Interviewer: The target is a fibronectin type-III domain-containing protein from Sauria, possibly just one domain of it.

Target sequence: MPDFINYTPASPSAPRVVDTTMHSISLAWSKPTYDGGADLLGYVLEMKEEGSEQWYRAHTTATLRNAEFIVTGLKTNQKYQFRVAATNVNGMSEFSESSAEIEPVERIGNLKT

Starting nanobody, numbered sequentially along the chain: QVQLQESGGGLVQAGGSLRLSCAASGRTFSRYDMGWFRQAPGKEREFVATVFAISGRTVYADFVKGRFTLSRDNAKNMVYLQMNSLKPEDTAVYYCGAARFAEYYGDEDEYDYWGQGTQVTVSS

The two are predicted to dock like this:
Amino acid sequence: MPDFINYTPASPSAPRVVDTTMHSISLAWSKPTYDGGADLLGYVLEMKEEGSEQWYRAHTTATLRNAEFIVTGLKTNQKYQFRVAATNVNGMSEFSESSAEIEPVERIGNLKT
Amino acid sequence: QVQLQESGGGLVQAGGSLRLSCAASGRTFSRYDMGWFRQAPGKEREFVATVFAISGRTVYADFVKGRFTLSRDNAKNMVYLQMNSLKPEDTAVYYCGAARFAEYYGDEDEYDYWGQGTQVTVSS
């Protein structure tokens, strides 16, 4: 067994949608089951647009502190996917599985759709 | 996995106020949309208000017209419905419901967990 902490965290769960508006998607995920032997420092959330192969960071800060984030400024009629990784002092985990495709839409108060 | 208990119902005169509470037990209360519905005798359960998980945004049925205010306290696992300017037509059993993501927030079928209800009676 190593005598020092040398591991990155396990991957978090795939992000799941917890709210949407016309221009935003709110996401939450579960912490990794294993922190790598060091406290988690944060998360990196990436997103891509439907039809693109390019993932890019969903936030302006280097990392996110909490296992949740509200992505704003999104285009209507555009689907997005998300993935998330956890970090500790030893580095960044593998990214989670990708989320389902999610479109920013206003929630509906009744079934007349 | 989530258990809900309403309280604060009672008898009140028209024009009066009442504050309903919903106490939640179970993990991850902050990740649930929390809604209030009501049911008068012989009628279907109807949407009153919901406060969304994470963002804390609130949405109300049109008949509320600013008379009710919904809030949540994630630290205490509580939801509060402040009801003002009560009318006799507000008489009903009020139910607290929880959903993981209520895309159709006025549809009771979106909510997976329910309390037992609290009676509100508004006399003229």
């Amino acid at each position: 067994m190593p005598d020092f902490i040398n591991y990155t965290p396990a991957s978090p769960s795939a992000p799941r949608v917890v709210d949407t508006t016309m221009h935003s998607i709110s996401l939450a995920w579960s912490k990794p089951t294993y922190d790598g032997g060091a406290d988690l420092l944060g998360y990196v959330l990436e997103m891509k647009e439907e039809g693109s192969e390019q993932w890019y960071r969903a936030h302006t800060t280097a990392t996110l502190r909490n296992a949740e984030f509200i992505v704003t400024g999104l285009k209507t009629n555009q689907k997005y996917q998300f993935r998330v990784a956890a970090t500790n002092v030893n580095g960044m985990s593998e990214f989670s599985e990708s989320s389902a495709e999610i479109e920013p839409v206003e929630r509906i108060g009744n079934l007349k759709t | 996995q989530v258990q809900l208990q309403e309280s604060g119902g009672g008898l009140v005169q028209a024009g009066g106020s009442l504050r309903l509470s919903c106490a939640a037990s179970g993990r991850t209360f902050s990740r649930y949309d929390m809604g209030w519905f009501r049911q008068a005798p012989g009628k279907e359960r109807e949407f009153v208000a919901t406060v969304f998980a994470i963002s804390g945004r609130t949405v109300y049925a049109d008949f509320v017209k600013g008379r009710f205010t919904l809030s949540r306290d994630n630290a205490k696992n509580m939801v509060y419905l402040q009801m003002n300017s009560l009318k006799p037509e507000d008489t009903a059993v009020y139910y607290c419901g929880a959903a993981r993501f209520a895309e159709y927030y006025g549809d009771e079928d979106e909510y997976d967990y329910w309390g037992q209800g609290t009676q509100v009676t508004v006399s003229s």

Designer: Every structure and every effect on binding here is a computed prediction, not a measurement.

Interviewer: What's your best estimate: does R31D strengthen, weaken or preserve binding?

Designer: Preserves it, by this estimate, so the starting design remains the incumbent. In CDR1, Arg31 sits near the target's like-charged Arg16, and aspartate turns that into a salt bridge. But it gives up arginine's packing on target Ala28 and hydrogen bond to the Ala67 backbone, which may offset the gain.

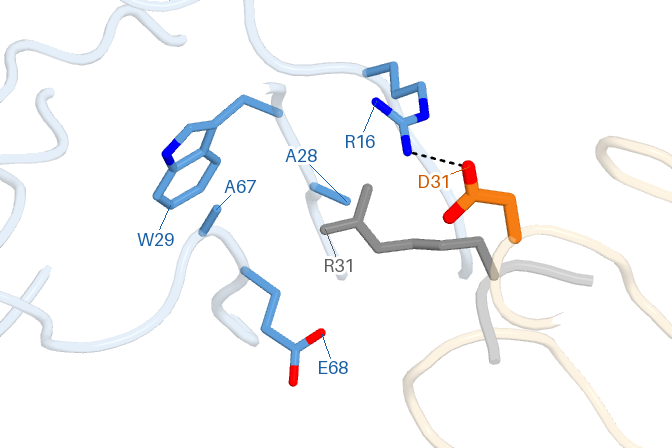
R31D, with the old side chain gray, the new one orange, and target residues including Arg16, Ala28 and Ala67 blue. These views use one predicted model apiece and draw its polar contacts as dashes; a bond that most other predictions lack is treated as absent in the text.

Interviewer: Should I prioritize Y104W/Y105R when choosing which binders to make?

Designer: No, predicted binding falls sharply. Both CDR3 tyrosines lie against target Ile108, and Tyr105 also touches the target's Arg107 and Gly109. The variant has no reliable placement on the target. An arginine beside target Arg107 could be repelled, or tryptophan could be too bulky.

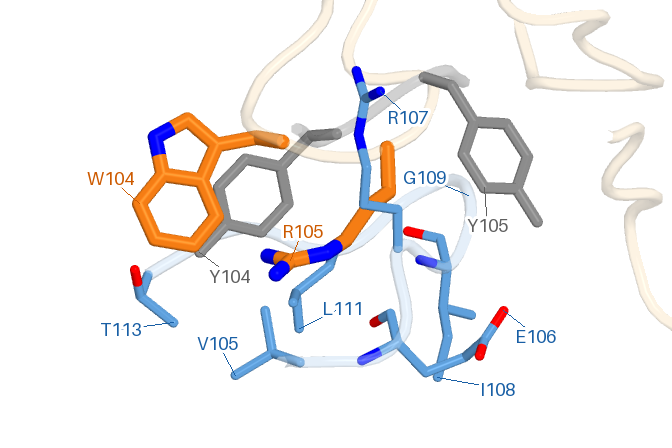
Y104W/Y105R beside target Arg107, Ile108, Gly109 and Leu111.

Interviewer: Any binding benefit from F52S/G106R?

Designer: None. It's a large predicted liability, and the binding pose becomes uncertain. Phe52 in CDR2 rests on target Arg107, while Gly106 in CDR3 makes a backbone hydrogen bond with target Gly109. Serine removes the ring, and arginine may crowd that close backbone approach. Either could be responsible.

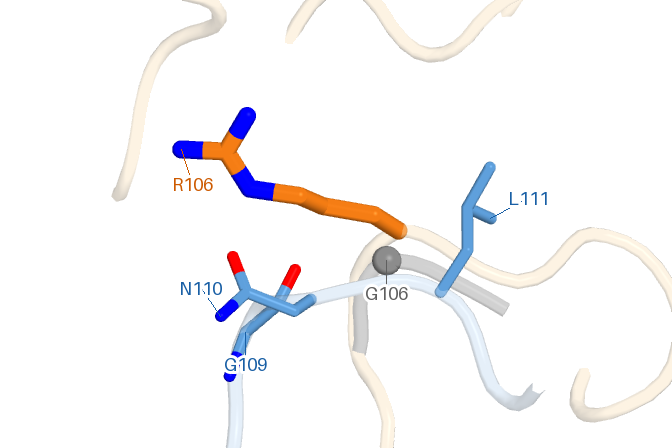
G106R near target Gly109, Asn110 and Leu111.

Interviewer: Consider Y104W/Y105M. Does it raise, lower or preserve binding?

Designer: Lowers it greatly in the prediction, again with no dependable pose. Methionine is neutral, so charge alone is unlikely to explain both results at these positions. Each variant adds tryptophan at 104 and removes the Tyr105 ring from the target's Arg107 to Gly109 stretch, and I can't separate those effects.

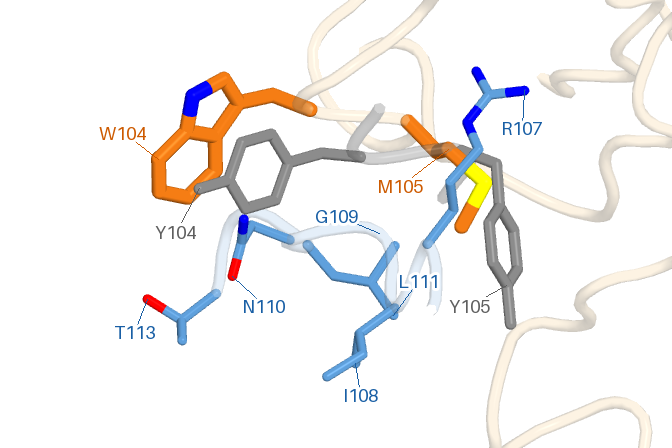
Y104W/Y105M alongside target Arg107, Ile108, Gly109 and Leu111.

Interviewer: Claim: the F101L variant binds better than the incumbent. Agree or disagree?

Designer: Disagree; it's predicted to bind worse. Phe101 in CDR3 spans the target's strand residues Val17, Val18 and Asp19 and its loop residue Arg107. Leucine is still hydrophobic, yet the pose is no longer trustworthy. I infer that a broad, flat ring bridges these surfaces better than a smaller, branched side chain.

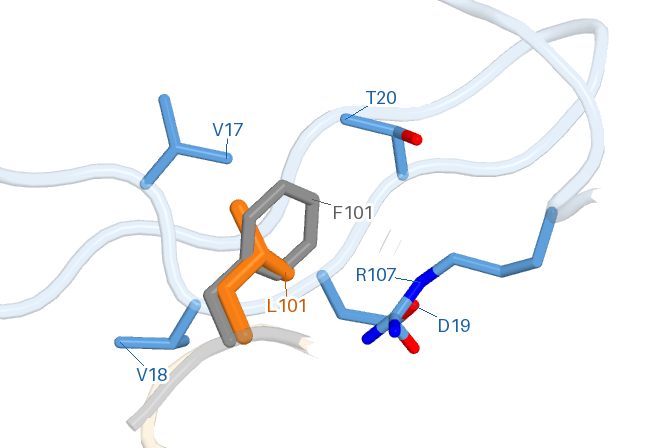
F101L among target Val17, Val18, Asp19 and Arg107.

Interviewer: By your estimate, does R57E/A102E strengthen, weaken or preserve binding?

Designer: Weakens it severely, by this estimate, leaving no convincing pose. Arg57 in CDR2 forms salt bridges with target Asp19 and Glu106 and a hydrogen bond to the Thr20 backbone. Glutamate would face those acids with their own charge. Ala102's backbone bonds to target Arg107, and a larger side chain there could also interfere.

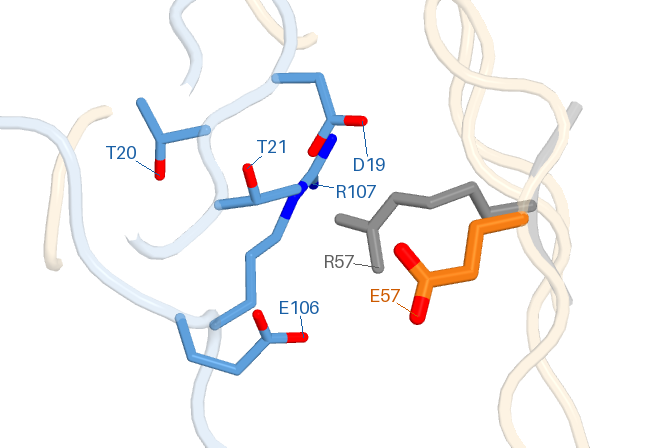
R57E, overlaid on the earlier pose, near target Asp19, Thr20 and Glu106.

Interviewer: Does Y104L deserve priority?

Designer: No particular reason; predicted binding is about unchanged, and the incumbent stays. Leucine keeps tyrosine's contact with target Ile108 and adds one with Leu111, while the binder's Asp107 loses its own contact with Leu111. This hydrophobic patch apparently doesn't require an aromatic ring at 104.

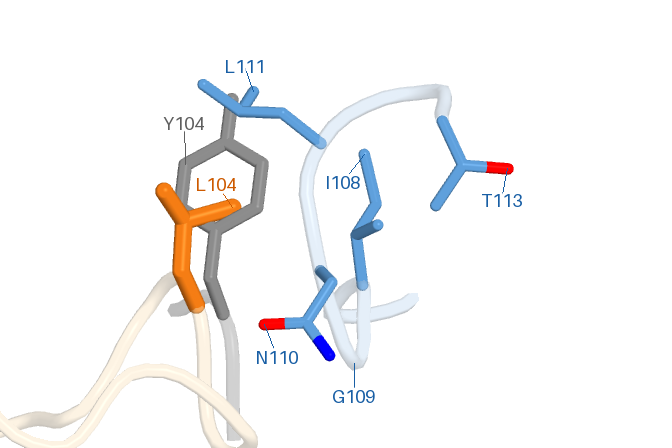
Y104L beside target Ile108 and Leu111.

Interviewer: Is there any benefit from S55D/R57E?

Designer: None. It's a heavy liability in the model, with no settled pose. Ser55 hydrogen-bonds to target Asp19, and Arg57 pairs with that same acid. The candidate replaces both CDR2 partners with negative charges, so repulsion is a plausible cause, though neither mutation is isolated.

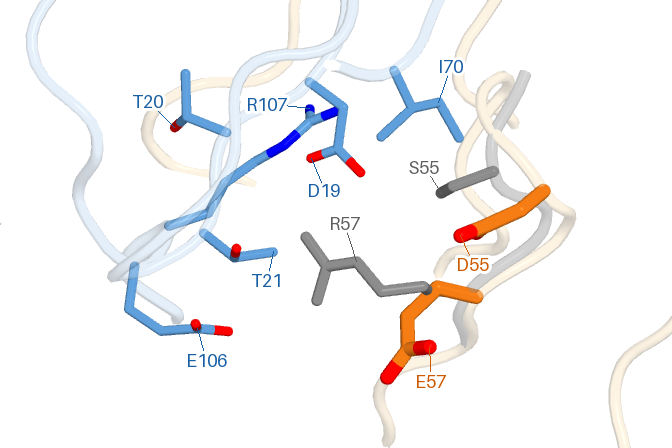
S55D/R57E, overlaid on the earlier pose, around target Asp19, Thr20 and Glu106.

Interviewer: Take R31S/R57A. Does it raise, lower or preserve binding?

Designer: Lowers it steeply, as modelled, and the binder can't be placed with confidence. Serine shortens position 31's reach toward target Ala28 and Ala67, while alanine removes Arg57's salt bridges. Since position 31 has already tolerated aspartate, I suspect the loss of Arg57, even with no opposing charge introduced.

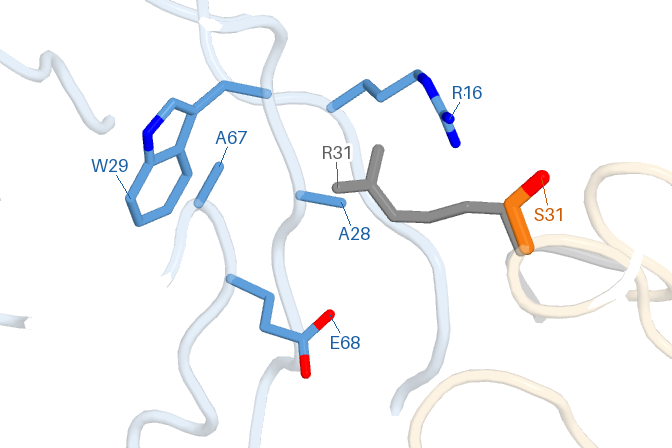
R31S, overlaid on the earlier pose, near target Arg16, Ala28 and Ala67.

Interviewer: Claim: A53G/A102G makes a better binder than the incumbent. Do you agree?

Designer: Agree, it's predicted to bind better, and it becomes the incumbent. Position 53 in CDR2 only grazes the target either way, and Gly102 keeps the backbone hydrogen bond to target Arg107. Nearby, Phe52 and Ser55 gain packing on target Asp19, and Arg57 no longer sits close to the like-charged Arg107. Removing the methyl groups may let the loops settle better, but the credit belongs to the pair.

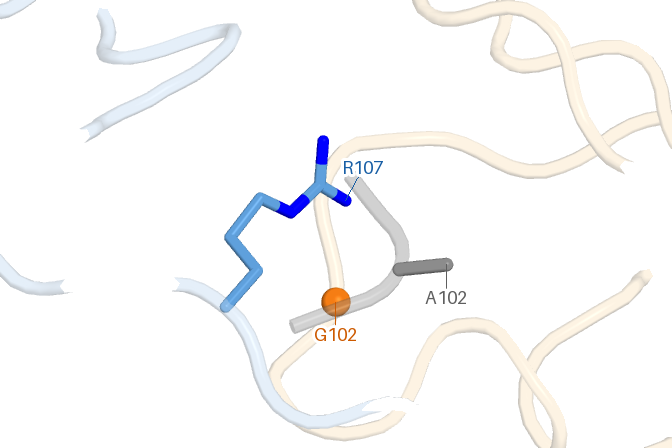
A102G next to target Arg107.

Interviewer: Would you estimate that I54Y/Y104V strengthens, weakens or preserves binding?

Designer: Weakens it markedly, by this estimate, and no credible pose emerges. In the incumbent, Ile54 of CDR2 sits against target Val18 and Glu68, and Tyr104 against Ile108 and Leu111. Tyrosine may be too large for the first site, or valine too short for the second, where leucine sufficed.

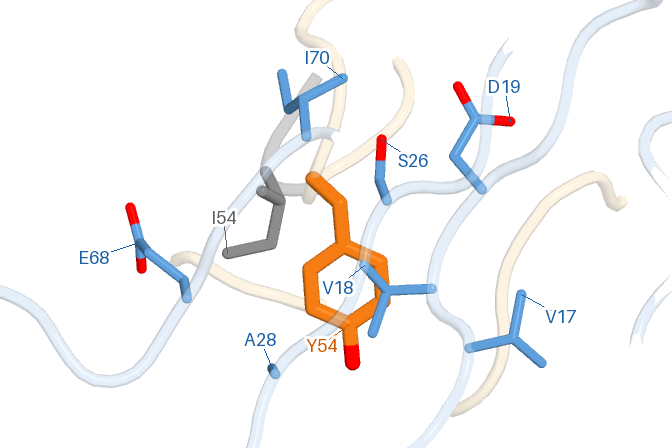
I54Y, overlaid on the earlier pose, facing target Val18, Ser26, Glu68 and Ile70.

Interviewer: Should R31D/I54V be high on my list to make?

Designer: Yes, predicted binding rises substantially, and this is the new incumbent. Asp31 loses arginine's hydrogen bonds to the target backbone at Trp29 and Ala67, but forms a salt bridge with Arg16 and keeps the contact with Ala28. Val54 retains target Val18 and Glu68 and adds Ser26 and Ile70, perhaps because a smaller side chain lets CDR2 lie closer.

Interviewer: How does that square with R31D alone?

Designer: That was neutral, but in the starting design. Valine is never tested alone, so the gain could come from it, from the combination, or from the aspartate suiting the newer background.

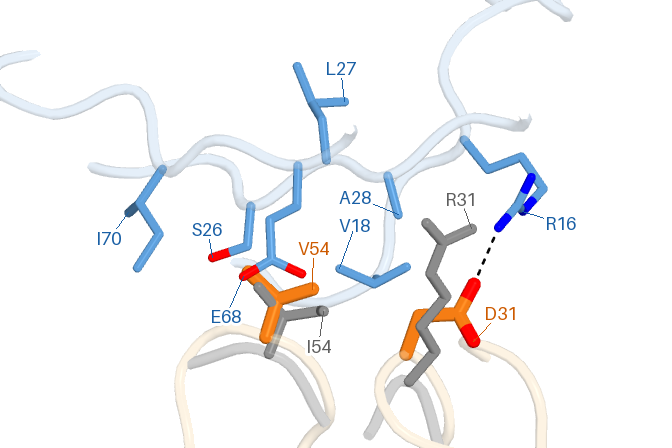
R31D/I54V against target Arg16, Val18, Ser26, Ala28, Glu68 and Ile70.

Interviewer: Any binding benefit from G102Q?

Designer: None. It's a predicted liability. In this incumbent, Gly102 only brushes target Arg107, whereas glutamine makes a backbone hydrogen bond to it, so the contacts don't explain the decline. Glycine's flexibility or small size may suit this part of CDR3.

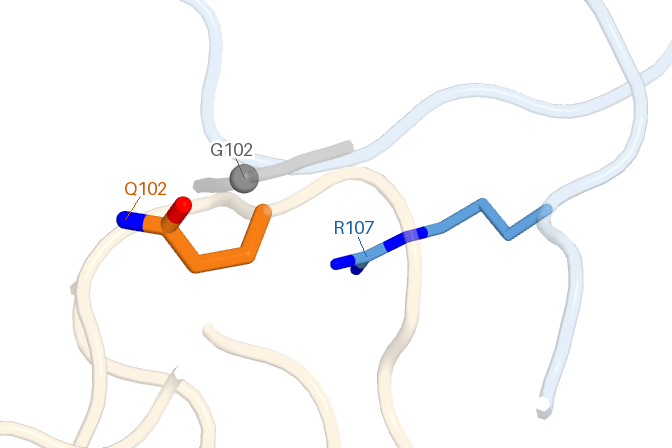
G102Q beside target Arg107.

Interviewer: Consider F52P/E103L. Does binding go up, go down or hold?

Designer: It goes far down in the prediction, with no reliable pose. Phe52 now lies against both target Asp19 and Arg107; proline removes that ring and constrains the CDR2 backbone. Glu103 in CDR3 has only marginal contact with target Ile108, which makes Phe52 the likelier cause, though the pair can't establish it.

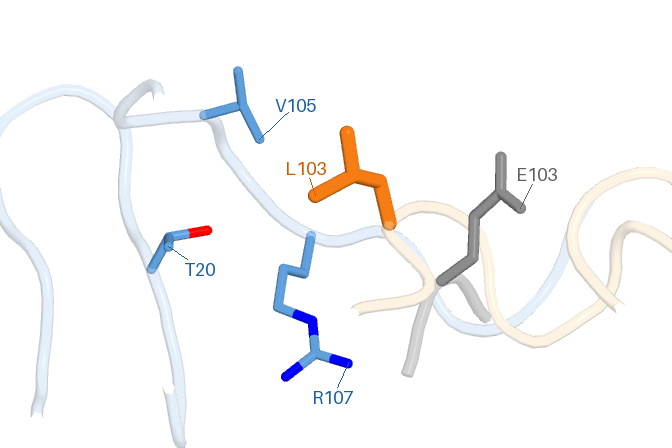
E103L near target Thr20, Val105 and Arg107.

Interviewer: Claim: the G53I/F101L variant outbinds the incumbent. Agree or disagree?

Designer: Disagree; it's expected to bind far worse, and its placement is uncertain. Phe101 here covers target Val17 through Thr20 as well as Arg107, and leucine was already unfavorable by itself in the starting design. Isoleucine may add crowding where Gly53 skims target Val18 and Asp19.

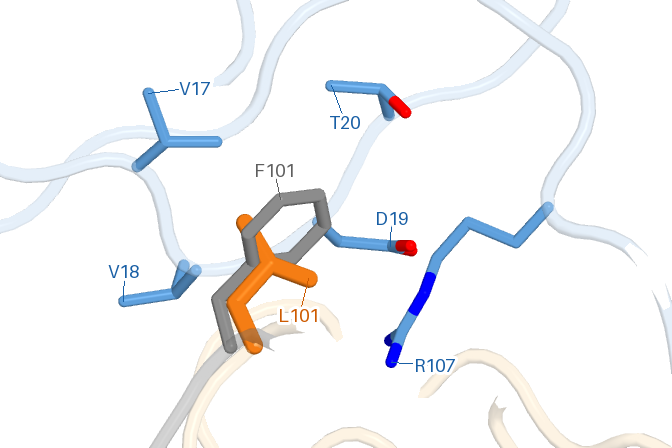
F101L facing target Val17 through Thr20 and Arg107.

Interviewer: What's your estimate for F52R: stronger, weaker or preserved binding?

Designer: Much weaker, by this estimate, without a dependable pose. Arginine might pair with target Asp19, but it would also bring positive charge up against Arg107. Serine, proline and now arginine all accompany large drops, suggesting that the ring's packing matters, and this time the position is isolated.

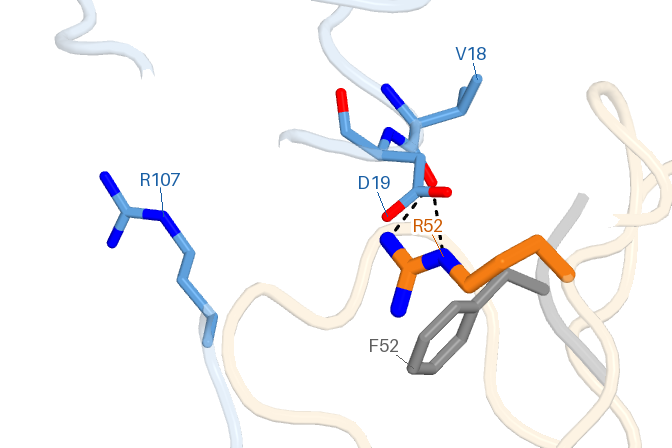
F52R near target Val18, Asp19 and Arg107.

Interviewer: Should I prioritize R57V?

Designer: No, deprioritize it; computed binding falls sharply and the pose becomes unclear. In the incumbent, Arg57 pairs with target Asp19, hydrogen-bonds to the Thr20 backbone and touches Thr21. Valine has neither the reach nor the charge. This single mutation supports the idea that losing arginine also hurt the glutamate and alanine variants.

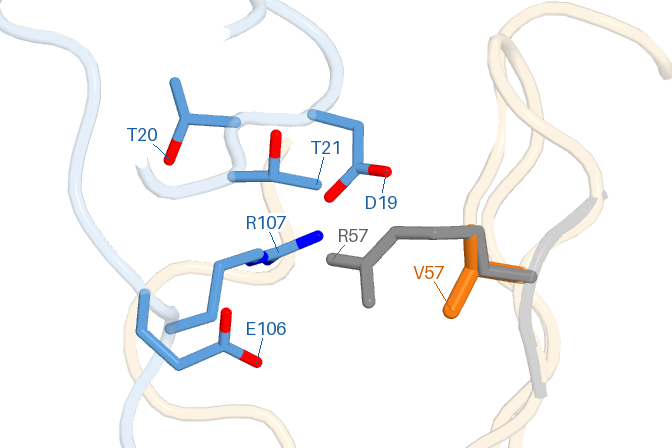
R57V, overlaid on the earlier pose, near target Asp19, Thr20 and Thr21.

Interviewer: Would S55F bring any binding benefit?

Designer: Yes, a predicted benefit, making it the incumbent. Serine's contacts with target Asp19, hydrogen bond included, give way to a ring lying across target Val18, Ser26, Glu68, Phe69 and Ile70. Binder Val54 trades target Ser26 for Ala28, and binder Glu103 gains a backbone hydrogen bond with Ile108. Covering that partly hydrophobic strand surface seems to outweigh both the lost bond and Arg57's renewed closeness to target Arg107.

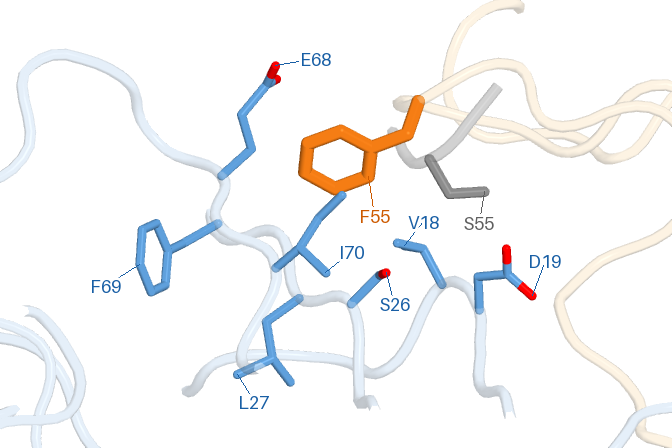
S55F over target Val18, Ser26, Glu68, Phe69 and Ile70.

Interviewer: Which design comes out best overall?

Designer: The one carrying R31D/A53G/I54V/S55F/A102G. It has a confidently modelled interface and is predicted to bind far better than the start.

Final sequence: QVQLQESGGGLVQAGGSLRLSCAASGRTFSDYDMGWFRQAPGKEREFVATVFGVFGRTVYADFVKGRFTLSRDNAKNMVYLQMNSLKPEDTAVYYCGAARFGEYYGDEDEYDYWGQGTQVTVSS

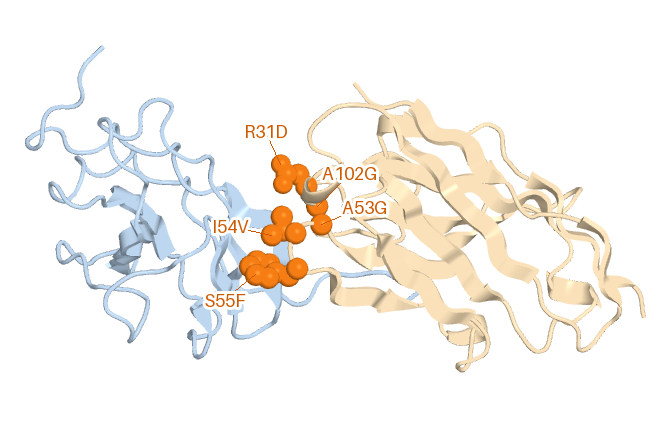
The whole final complex, with the target pale blue, the binder pale orange, and side chains that differ from the start as orange spheres.

Interviewer: So what does this target want from a binder?

Designer: The predictions favor a binder that grips both its strand surface and its loop around Arg107. Single mutations give the clearest evidence: keep phenylalanine at 52 and 101, each bridging target Asp19 and Arg107, keep arginine at 57 for Asp19, and put phenylalanine at 55 to cover Val18 and Ile70.

Valine at 54 with aspartate at 31, facing target Arg16, is favored as a pair, as are the glycines at 53 and 102. Binder Asp33 forms a salt bridge with target Arg107, though it goes untested. In CDR3, positions 103, 105 and 106 bond backbone to backbone with target Ile108, so Tyr105 and Gly106 are prudent to keep, while 104 accepts tyrosine or leucine.

The predictions argue against trading away the rings at 52 and 101, removing Arg57, or putting glutamine at 102. Less certainly, because these come from paired mutations, they discourage acids facing target Asp19 and added bulk at 53, 54, 104 or 106.